# Mutating an antibody against glycine cleavage system H protein

The target is the glycine cleavage system H protein from a bacterium of the Terrabacteria group. The site is a patch of strands, loops and helices that mixes acidic and hydrophobic side chains with a loop lysine.

Target sequence: MASAAGDSVRVGITEFAQDQLGDVVFVELPEVGKQVSAGDVFGEVESTKSVSELYAPLDGEVAAVNDAVVESPELINSDPYGEGWLIELKVADPATVEGLLDADAYQALTAG

Starting antibody Fv: VH: EVQLVQSGPELKKPGASVKVSCKASGYTFRRSMLNWVRQAPGQGLEWMGWIIVANSKLTYADDFKGRFVFSLDTSVSTAYLQISSLKAEDTAVYYCERMINGENWGQGTLVTVSS VL: DIQVTQSPSSLSASVGDRVTITCITSTDINNDLNWYQQKPGKVPKLLISGANKLQPGVPSRFSGSGSGTDFTLTISSLQPEDVATYYCLQYDDGILTFGQGTKVEIK

In silico complex, binder last:
Amino acid sequence: MASAAGDSVRVGITEFAQDQLGDVVFVELPEVGKQVSAGDVFGEVESTKSVSELYAPLDGEVAAVNDAVVESPELINSDPYGEGWLIELKVADPATVEGLLDADAYQALTAG
Amino acid sequence: EVQLVQSGPELKKPGASVKVSCKASGYTFRRSMLNWVRQAPGQGLEWMGWIIVANSKLTYADDFKGRFVFSLDTSVSTAYLQISSLKAEDTAVYYCERMINGENWGQGTLVTVSS
Amino acid sequence: DIQVTQSPSSLSASVGDRVTITCITSTDINNDLNWYQQKPGKVPKLLISGANKLQPGVPSRFSGSGSGTDFTLTISSLQPEDVATYYCLQYDDGILTFGQGTKVEIK
Repeated sequence: MASAAGDSVRVGITEFAQDQLGDVVFVELPEVGKQVSAGDVFGEVESTKSVSELYAPLDGEVAAVNDAVVESPELINSDPYGEGWLIELKVADPATVEGLLDADAYQALTAG
Repeated sequence: EVQLVQSGPELKKPGASVKVSCKASGYTFRRSMLNWVRQAPGQGLEWMGWIIVANSKLTYADDFKGRFVFSLDTSVSTAYLQISSLKAEDTAVYYCERMINGENWGQGTLVTVSS
Repeated sequence: DIQVTQSPSSLSASVGDRVTITCITSTDINNDLNWYQQKPGKVPKLLISGANKLQPGVPSRFSGSGSGTDFTLTISSLQPEDVATYYCLQYDDGILTFGQGTKVEIK
């Protein structure tokens, strides 16, 4: 799920996707400054059950990476909407953020 | 190439302790969850538990809560299984194993407990 | 804890025979089941992951099927090199449970 502050959004894993995931053991996140398009793989989550790719919900540039989840992957399970955020995207088109906030929850996780 | 290299065979008396090592190479050690698996002579595979390297969270199977202790030394990319108060029934091959993101088994460590 | 019942415990078949091995779980585990082959004196080898995903390098005569609680490993045409003990493993609930194993022999 994404949440917005100005022209940036934070990207995380939805509660529904988290229920399918199992306990997170490792996360790989991109470098700050990486350009992504909607649907691009930006990272990877490994759990006790599977390895899954993380997909960008929007076009943008990676503005921040949550070092806390890299050090403590369990935050993704325990606080997915708070401290368990993954990346912050600086979006190319602010109107795209408005469309996302009006739509159903976005799932950033797919099975690889 | 990913490898899990275990310490050599051990011959012990009842009541002693043993520490089996499992050194990982060829991948980022923090990415792994490592399982420990026991196989007594002529018997099936028996899961003992796992340890998550990133945060040292661990789980022991019910039959292995007590005398069996998993630990890590991330400075040398090594996982350990320590067994205390050894009994004859602990005689087995002990494997470390990586699963989910790749499939890798250590070569096994035979621990023999004999008076 | 999820119980895993593997059957048969042993079987003897001729070269070319179709062999089936079954694992039944006490609760629905979706597709979270692997099949392993262990030849005498060797470490186990993963044949099939996720109930039905054949691993690289594994002969196509091996296949896995099932979901939920009932799972089957099939060897479509048994070969002499398939003599081994086979194990299923469930991994759905954050703990792992091996089946008891099936020893396959050539008669």

Heavy-chain residues are marked H: and light-chain residues L:, while target residues have no prefix. Numbering is sequential along each chain. All structures and binding effects here were computed, not observed in an experiment.

Each round mutated the baseline, meaning the best design up to that point.

## Round 1: H:R30P and L:D32S

H:R30, in CDR-H1, grazed F26 and V70, while L:D32, in CDR-L1, lay against K49 and formed a salt bridge with it. The double mutant was predicted to bind less tightly than the baseline and was dropped.

It could not be placed reliably on the target. Proline restricts the backbone and serine gives up a charge pair, so either may have hurt.

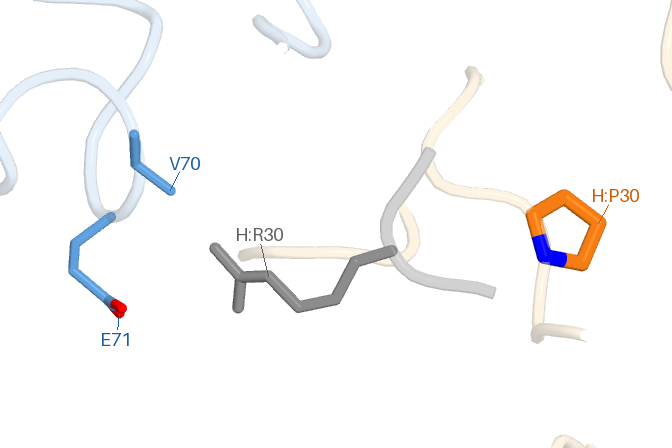
H:R30P near V70 and E71, overlaid on the earlier pose, with the old side chain gray, the new one orange and target residues blue. Only one of the repeated predictions is pictured each time, with dashes for its possible hydrogen bonds; the text goes by what most predictions agree on, which may be fewer bonds.

## Round 2: L:D32F

This time the aspartate paired with K49 became phenylalanine. The thing to know about L:D32F is that it was predicted to strengthen the interaction, making it the new baseline.

The salt bridge disappeared, but the ring rested against K49. Lysine offers a long hydrocarbon stem as well as a charge, and covering it with an aromatic face may have been worth more than the ion pair.

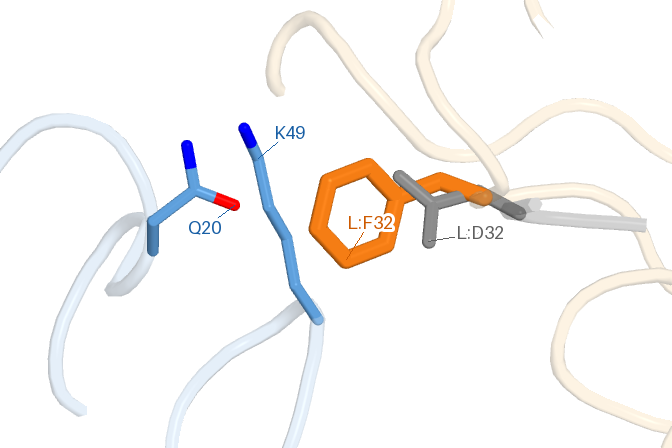
L:D32F with Q20 and K49.

## Round 3: H:R30Y and L:D92E

H:R30 now contacted F26 and hydrogen-bonded to the V70 backbone. L:D92, in CDR-L3, held K49 through a salt bridge and a backbone hydrogen bond. In terms of predicted binding, the pair was neither a gain nor a loss, so the baseline stayed.

Glutamate preserved both links to K49, as suits a conservative swap. Tyrosine only skimmed F26 and V70, and H:M33 lost contact with V25, at no evident net cost.

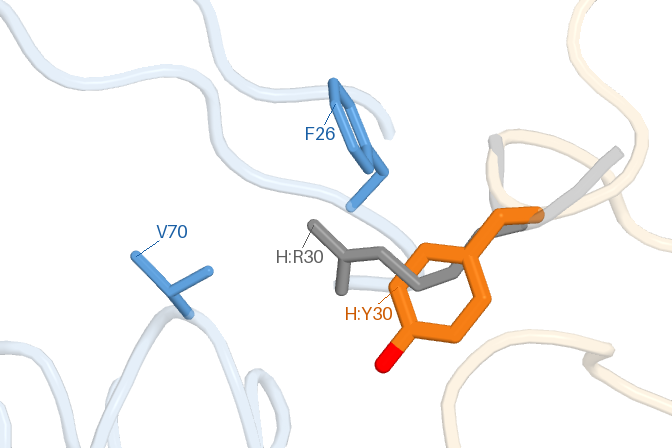
H:R30Y with F26 and V70.

## Round 4: H:I52M and L:F32L

H:I52, in CDR-H2, sat against V25, and L:F32 against K49. The computed effect of the two mutations was detrimental, and neither was kept.

Both replacements reached the same partners, and H:R30 gained a salt bridge with E71. However, H:W50 lost T48 and L:Y91 lost K49, suggesting a looser fit around that loop.

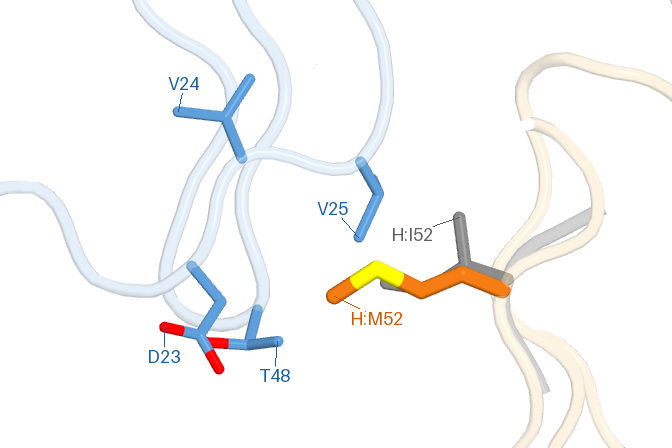
H:I52M with D23, V24, V25 and T48.

## Round 5: H:S32Y

H:S32, in CDR-H1, made only glancing contact with V25. Tyrosine here was predicted to leave the antibody less able to bind, and it was discarded.

No dependable pose emerged. The position may lack room for a large ring.

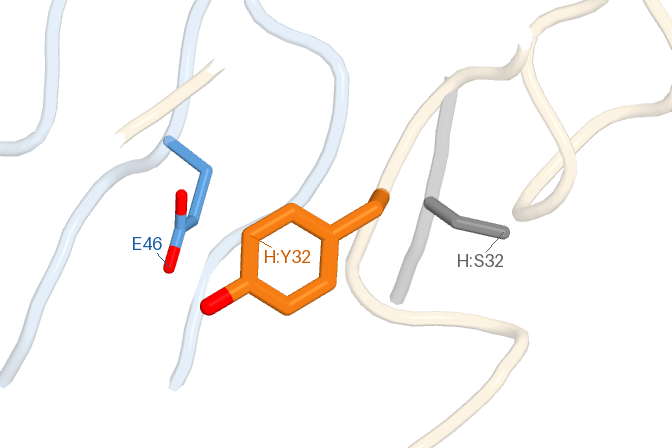
H:S32Y with E46.

## Round 6: L:D92Y

L:D92 had its salt bridge and backbone hydrogen bond to K49. The tyrosine variant was predicted to bind about as tightly as the baseline, which remained in place.

The hydrogen bond survived and the salt bridge did not. Because this mutation came alone, it suggests that the negative charge here was dispensable.

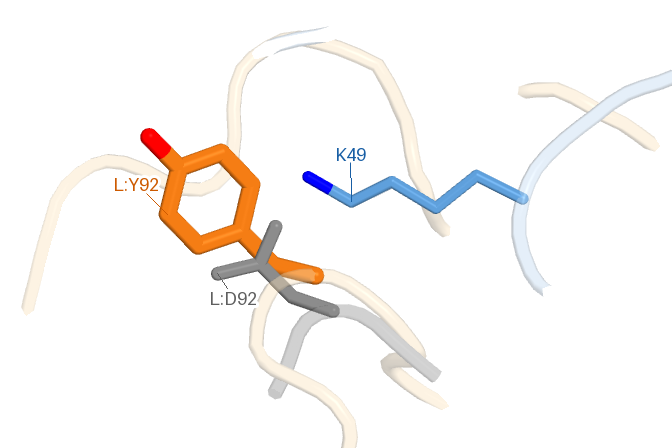
L:D92Y with K49.

## Round 7: H:R31T and L:Y91F

H:R31 leaned on F26 and formed salt bridges with E28, E44 and E46. L:Y91, in CDR-L3, flanked K49. Together the mutations were predicted to weaken the interaction severely, and they were dropped.

The model found no convincing arrangement for the complex. Removing the positive charge beside those glutamates is a plausible cause, though the lost tyrosine hydroxyl could also have mattered.

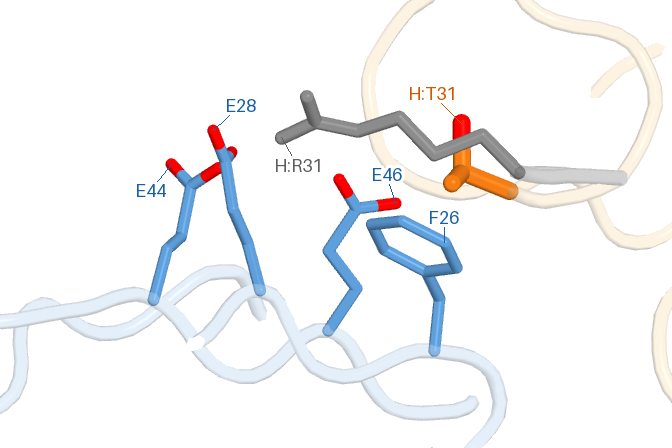
H:R31T, overlaid on the earlier pose, with F26, E28, E44 and E46.

## Round 8: H:M33Y and L:F32E

H:M33, in CDR-H1, touched V25 and T48, while L:F32 covered K49. For predicted binding, this pair was about level with the baseline and was not adopted.

Tyrosine kept methionine's contacts and added a hydrogen bond to the T48 backbone. Glutamate lay along K49 and restored a salt bridge. Both may have been tolerated, or a gain at one position may have hidden a loss at the other.

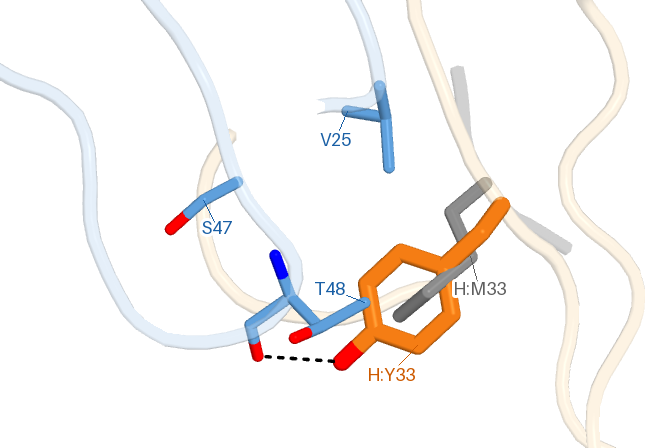
H:M33Y with V25, S47 and T48.

## Round 9: L:Y91W

The tyrosine beside K49 became tryptophan. The modelled effect on binding was strongly detrimental, so tyrosine stayed.

The variant had no reliable pose. Tryptophan is aromatic too, but its larger ring system may not have fitted this slot.

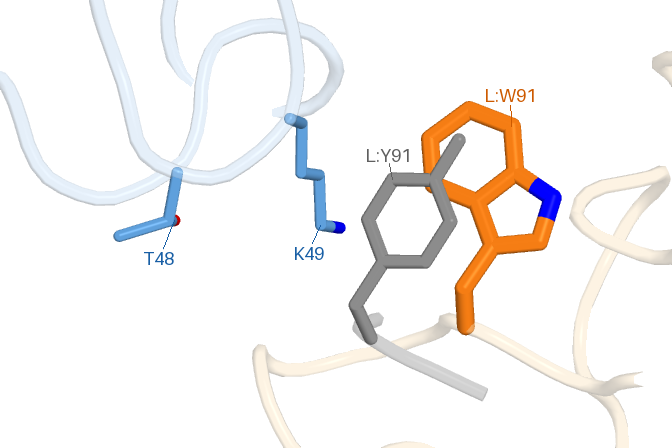
L:Y91W with T48 and K49.

## Round 10: H:R31H and H:N101R

H:R31 spanned F26 and the glutamate cluster. H:N101, in CDR-H3, contacted V51 and hydrogen-bonded to E46. The double mutant was expected to be better able to bind, and it became the baseline.

Histidine retained F26 but none of the salt bridges. The new arginine paired with E44 and E46 while keeping contact with V51. In effect, the positive charge moved to CDR-H3, perhaps a better approach to those acids, although neither mutation was tested alone.

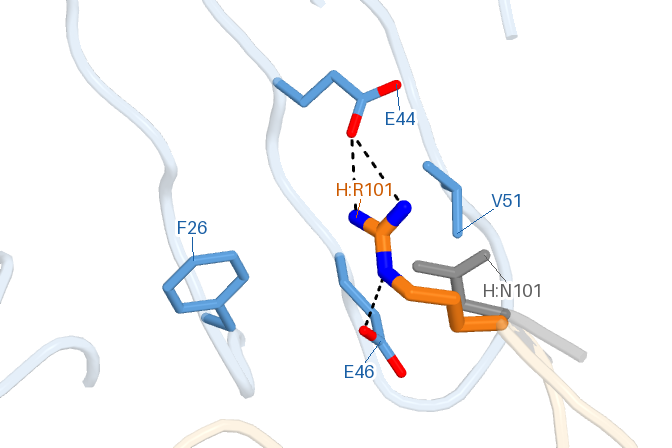
H:N101R with F26, E44, E46 and V51.

## Round 11: L:F32L and L:Y91R

Both original rings lay against K49. The complex with leucine and arginine in their place was predicted to be less tight than the baseline, and both mutations were rejected.

Leucine still touched K49, and arginine hydrogen-bonded to the backbone of T48 and K49. Those bonds apparently did not compensate for losing the rings and placing a positive charge near a lysine.

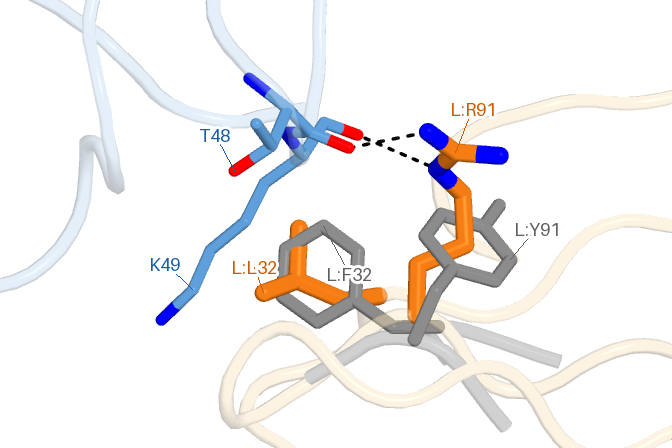
L:Y91R and L:F32L with T48 and K49.

## Round 12: H:M33F and H:I100H

H:M33 contacted V25 and T48, and H:I100, in CDR-H3, ran along T48, K49 and S50. This pair was predicted to strengthen the interaction, and both mutations were carried forward.

Each ring kept its predecessor's partners, and histidine added a hydrogen bond to the T48 backbone, though H:W50 lost D23. Flat, rigid side chains may have fitted the loop more snugly, but the credit cannot be divided.

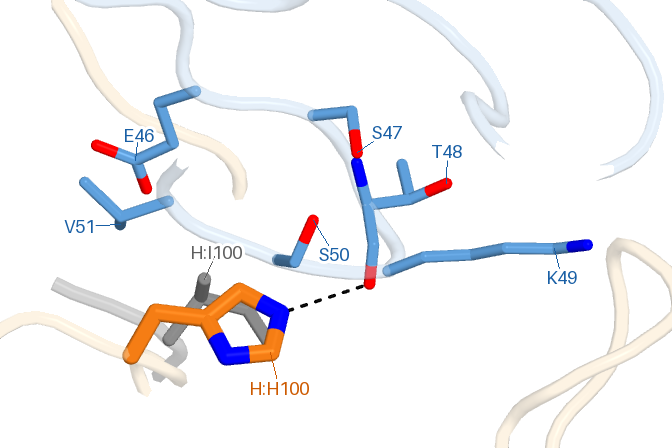
H:I100H with the target stretch from E46 to V51.

## Round 13: L:F32Y and L:D93N

L:F32 rested on K49, while L:D93, in CDR-L3, had no consistent target contact. In predicted binding, the pair was neither ahead nor behind, leaving the baseline unchanged.

Tyrosine covered K49 much as phenylalanine had, suggesting that the ring mattered more than the added hydroxyl. Asparagine brushed K49, and L:D92 lost its backbone hydrogen bond without an evident penalty.

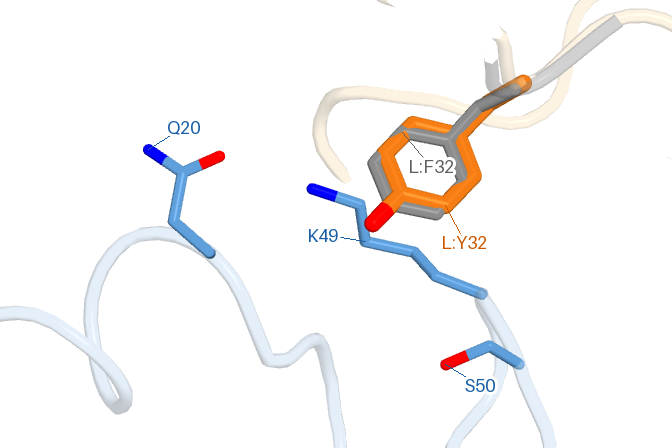
L:F32Y with Q20, K49 and S50.

## Round 14: H:F33I and H:R101I

H:F33 sat on V25 and T48, and H:R101 formed salt bridges with E44 and E46. The predicted effect of the two isoleucines was severely detrimental, and neither was kept.

H:I33 retained the same partners, while H:I101 touched F26, E46 and V51 but could not pair with the acids. H:N55 also lost E74, and H:H100 lost S50. As in round 7, the glutamates were left without a positive partner at H:31 or H:101, a likely contributor.

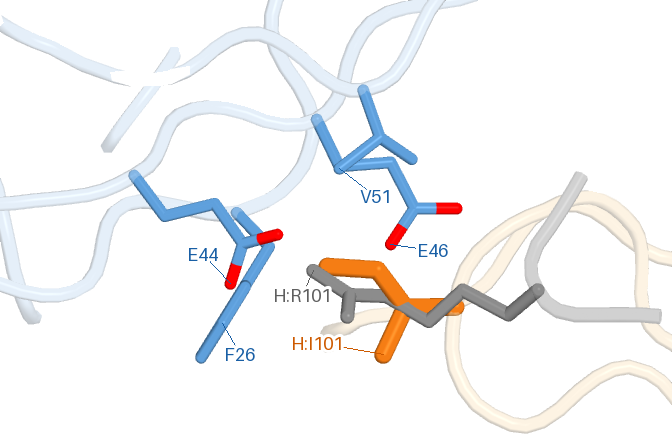
H:R101I with F26, E44, E46 and V51.

## Round 15: H:H31R and H:H100M

H:H31 touched F26, while H:H100 lined T48 through S50 and hydrogen-bonded to the T48 backbone. The variant was expected to be just as able to bind, so the histidines stayed.

Arginine regained E28, but not E44 or E46. Methionine followed the loop and reached E46 without the hydrogen bond, while H:R101 lost its close packing with E46 and V51. These gains and losses may have cancelled.

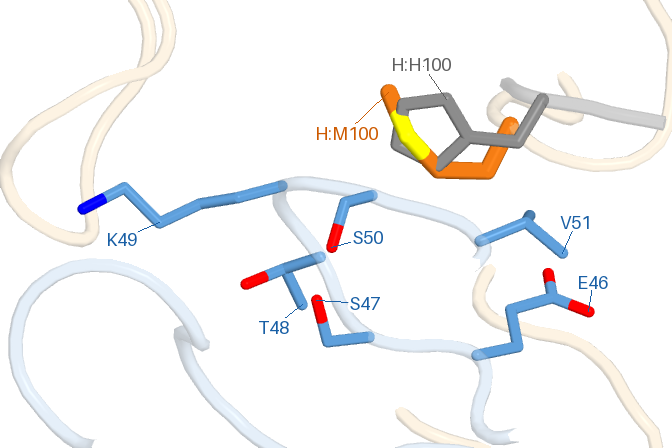
H:H100M with the target stretch from E46 to V51.

## Round 16: H:S32G and L:D92H

H:S32 grazed V25, and L:D92 held K49 by its salt bridge and backbone hydrogen bond. The double mutant was predicted to bind far less tightly and was dropped.

Glycine still skimmed V25, histidine made only faint contact with K49, and H:N55 lost E74. Each link between L:D92 and K49 had been lost separately without apparent harm. Losing both may have been too much, or glycine may have loosened CDR-H1.

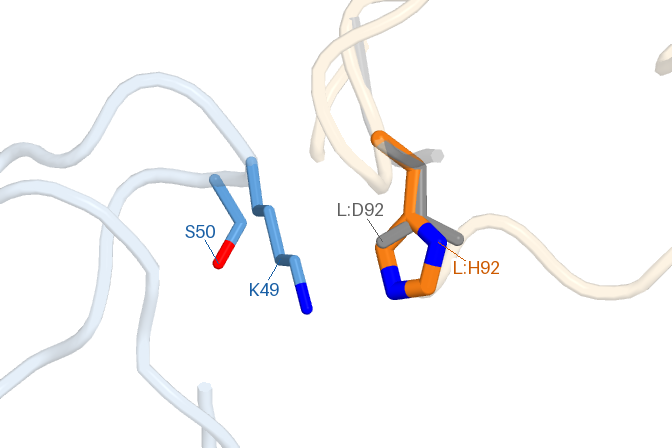
L:D92H with K49 and S50, the old binder overlaid on the new pose.

## Round 17: H:A54I and L:L96F

H:A54, in CDR-H2, touched P73, while L:L96, in CDR-L3, had no lasting target contact. The mutations were predicted to strengthen the interaction, and both were kept.

Isoleucine offered P73 a larger hydrophobic surface, and phenylalanine just reached T48. H:W50 regained D23, while H:R30 lost a hydrogen bond to the E71 backbone. Better filling of space is a plausible explanation, though either mutation could be responsible.

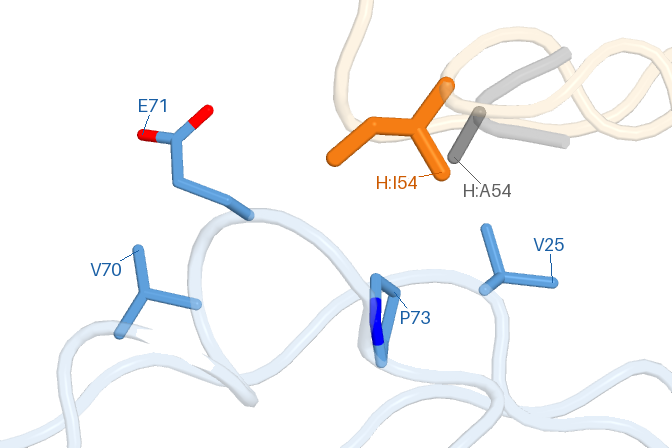
H:A54I with V25, V70, E71 and P73.

## The resulting design

The best design came from round 17 and carried H:R31H, H:M33F, H:A54I, H:I100H, H:N101R, L:D32F and L:L96F. It was predicted to bind far better than the starting antibody, with a confidently modelled interface.

Final sequence: VH: EVQLVQSGPELKKPGASVKVSCKASGYTFRHSFLNWVRQAPGQGLEWMGWIIVINSKLTYADDFKGRFVFSLDTSVSTAYLQISSLKAEDTAVYYCERMHRGENWGQGTLVTVSS VL: DIQVTQSPSSLSASVGDRVTITCITSTDINNFLNWYQQKPGKVPKLLISGANKLQPGVPSRFSGSGSGTDFTLTISSLQPEDVATYYCLQYDDGIFTFGQGTKVEIK

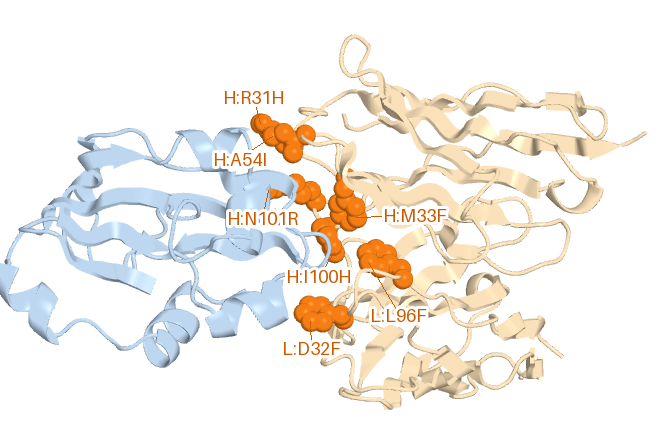
The final complex, with the target pale blue, the antibody pale orange and side chains that differ from the start as orange spheres.

## What this target wants

The predictions favor surrounding K49 with aromatic rings: phenylalanine or tyrosine at L:32 and tyrosine at L:91. L:D92 adds a salt bridge, although its charge appeared optional. Along the same loop, histidine at H:100 combines packing with a hydrogen bond to the T48 backbone.

They also favor a positive charge facing E44 and E46, supplied in the final design by H:R101 while H:H31 covers F26. The nonpolar surfaces suit hydrophobic partners, with H:F33 and H:I52 on V25, H:W50 on T48 and H:I54 on P73. Polar contacts complete the modelled interface: H:R30 with E71, H:N55 with E74, H:K57 with D23 and L:N30 with Q20.

The clearest things to avoid are tryptophan at L:91 and tyrosine at H:32, each unfavorable on its own. With less certainty, because the evidence came from paired mutations, the predictions also argue against leucine at L:32, combining glycine at H:32 with histidine at L:92, and leaving E44 and E46 without a positive partner.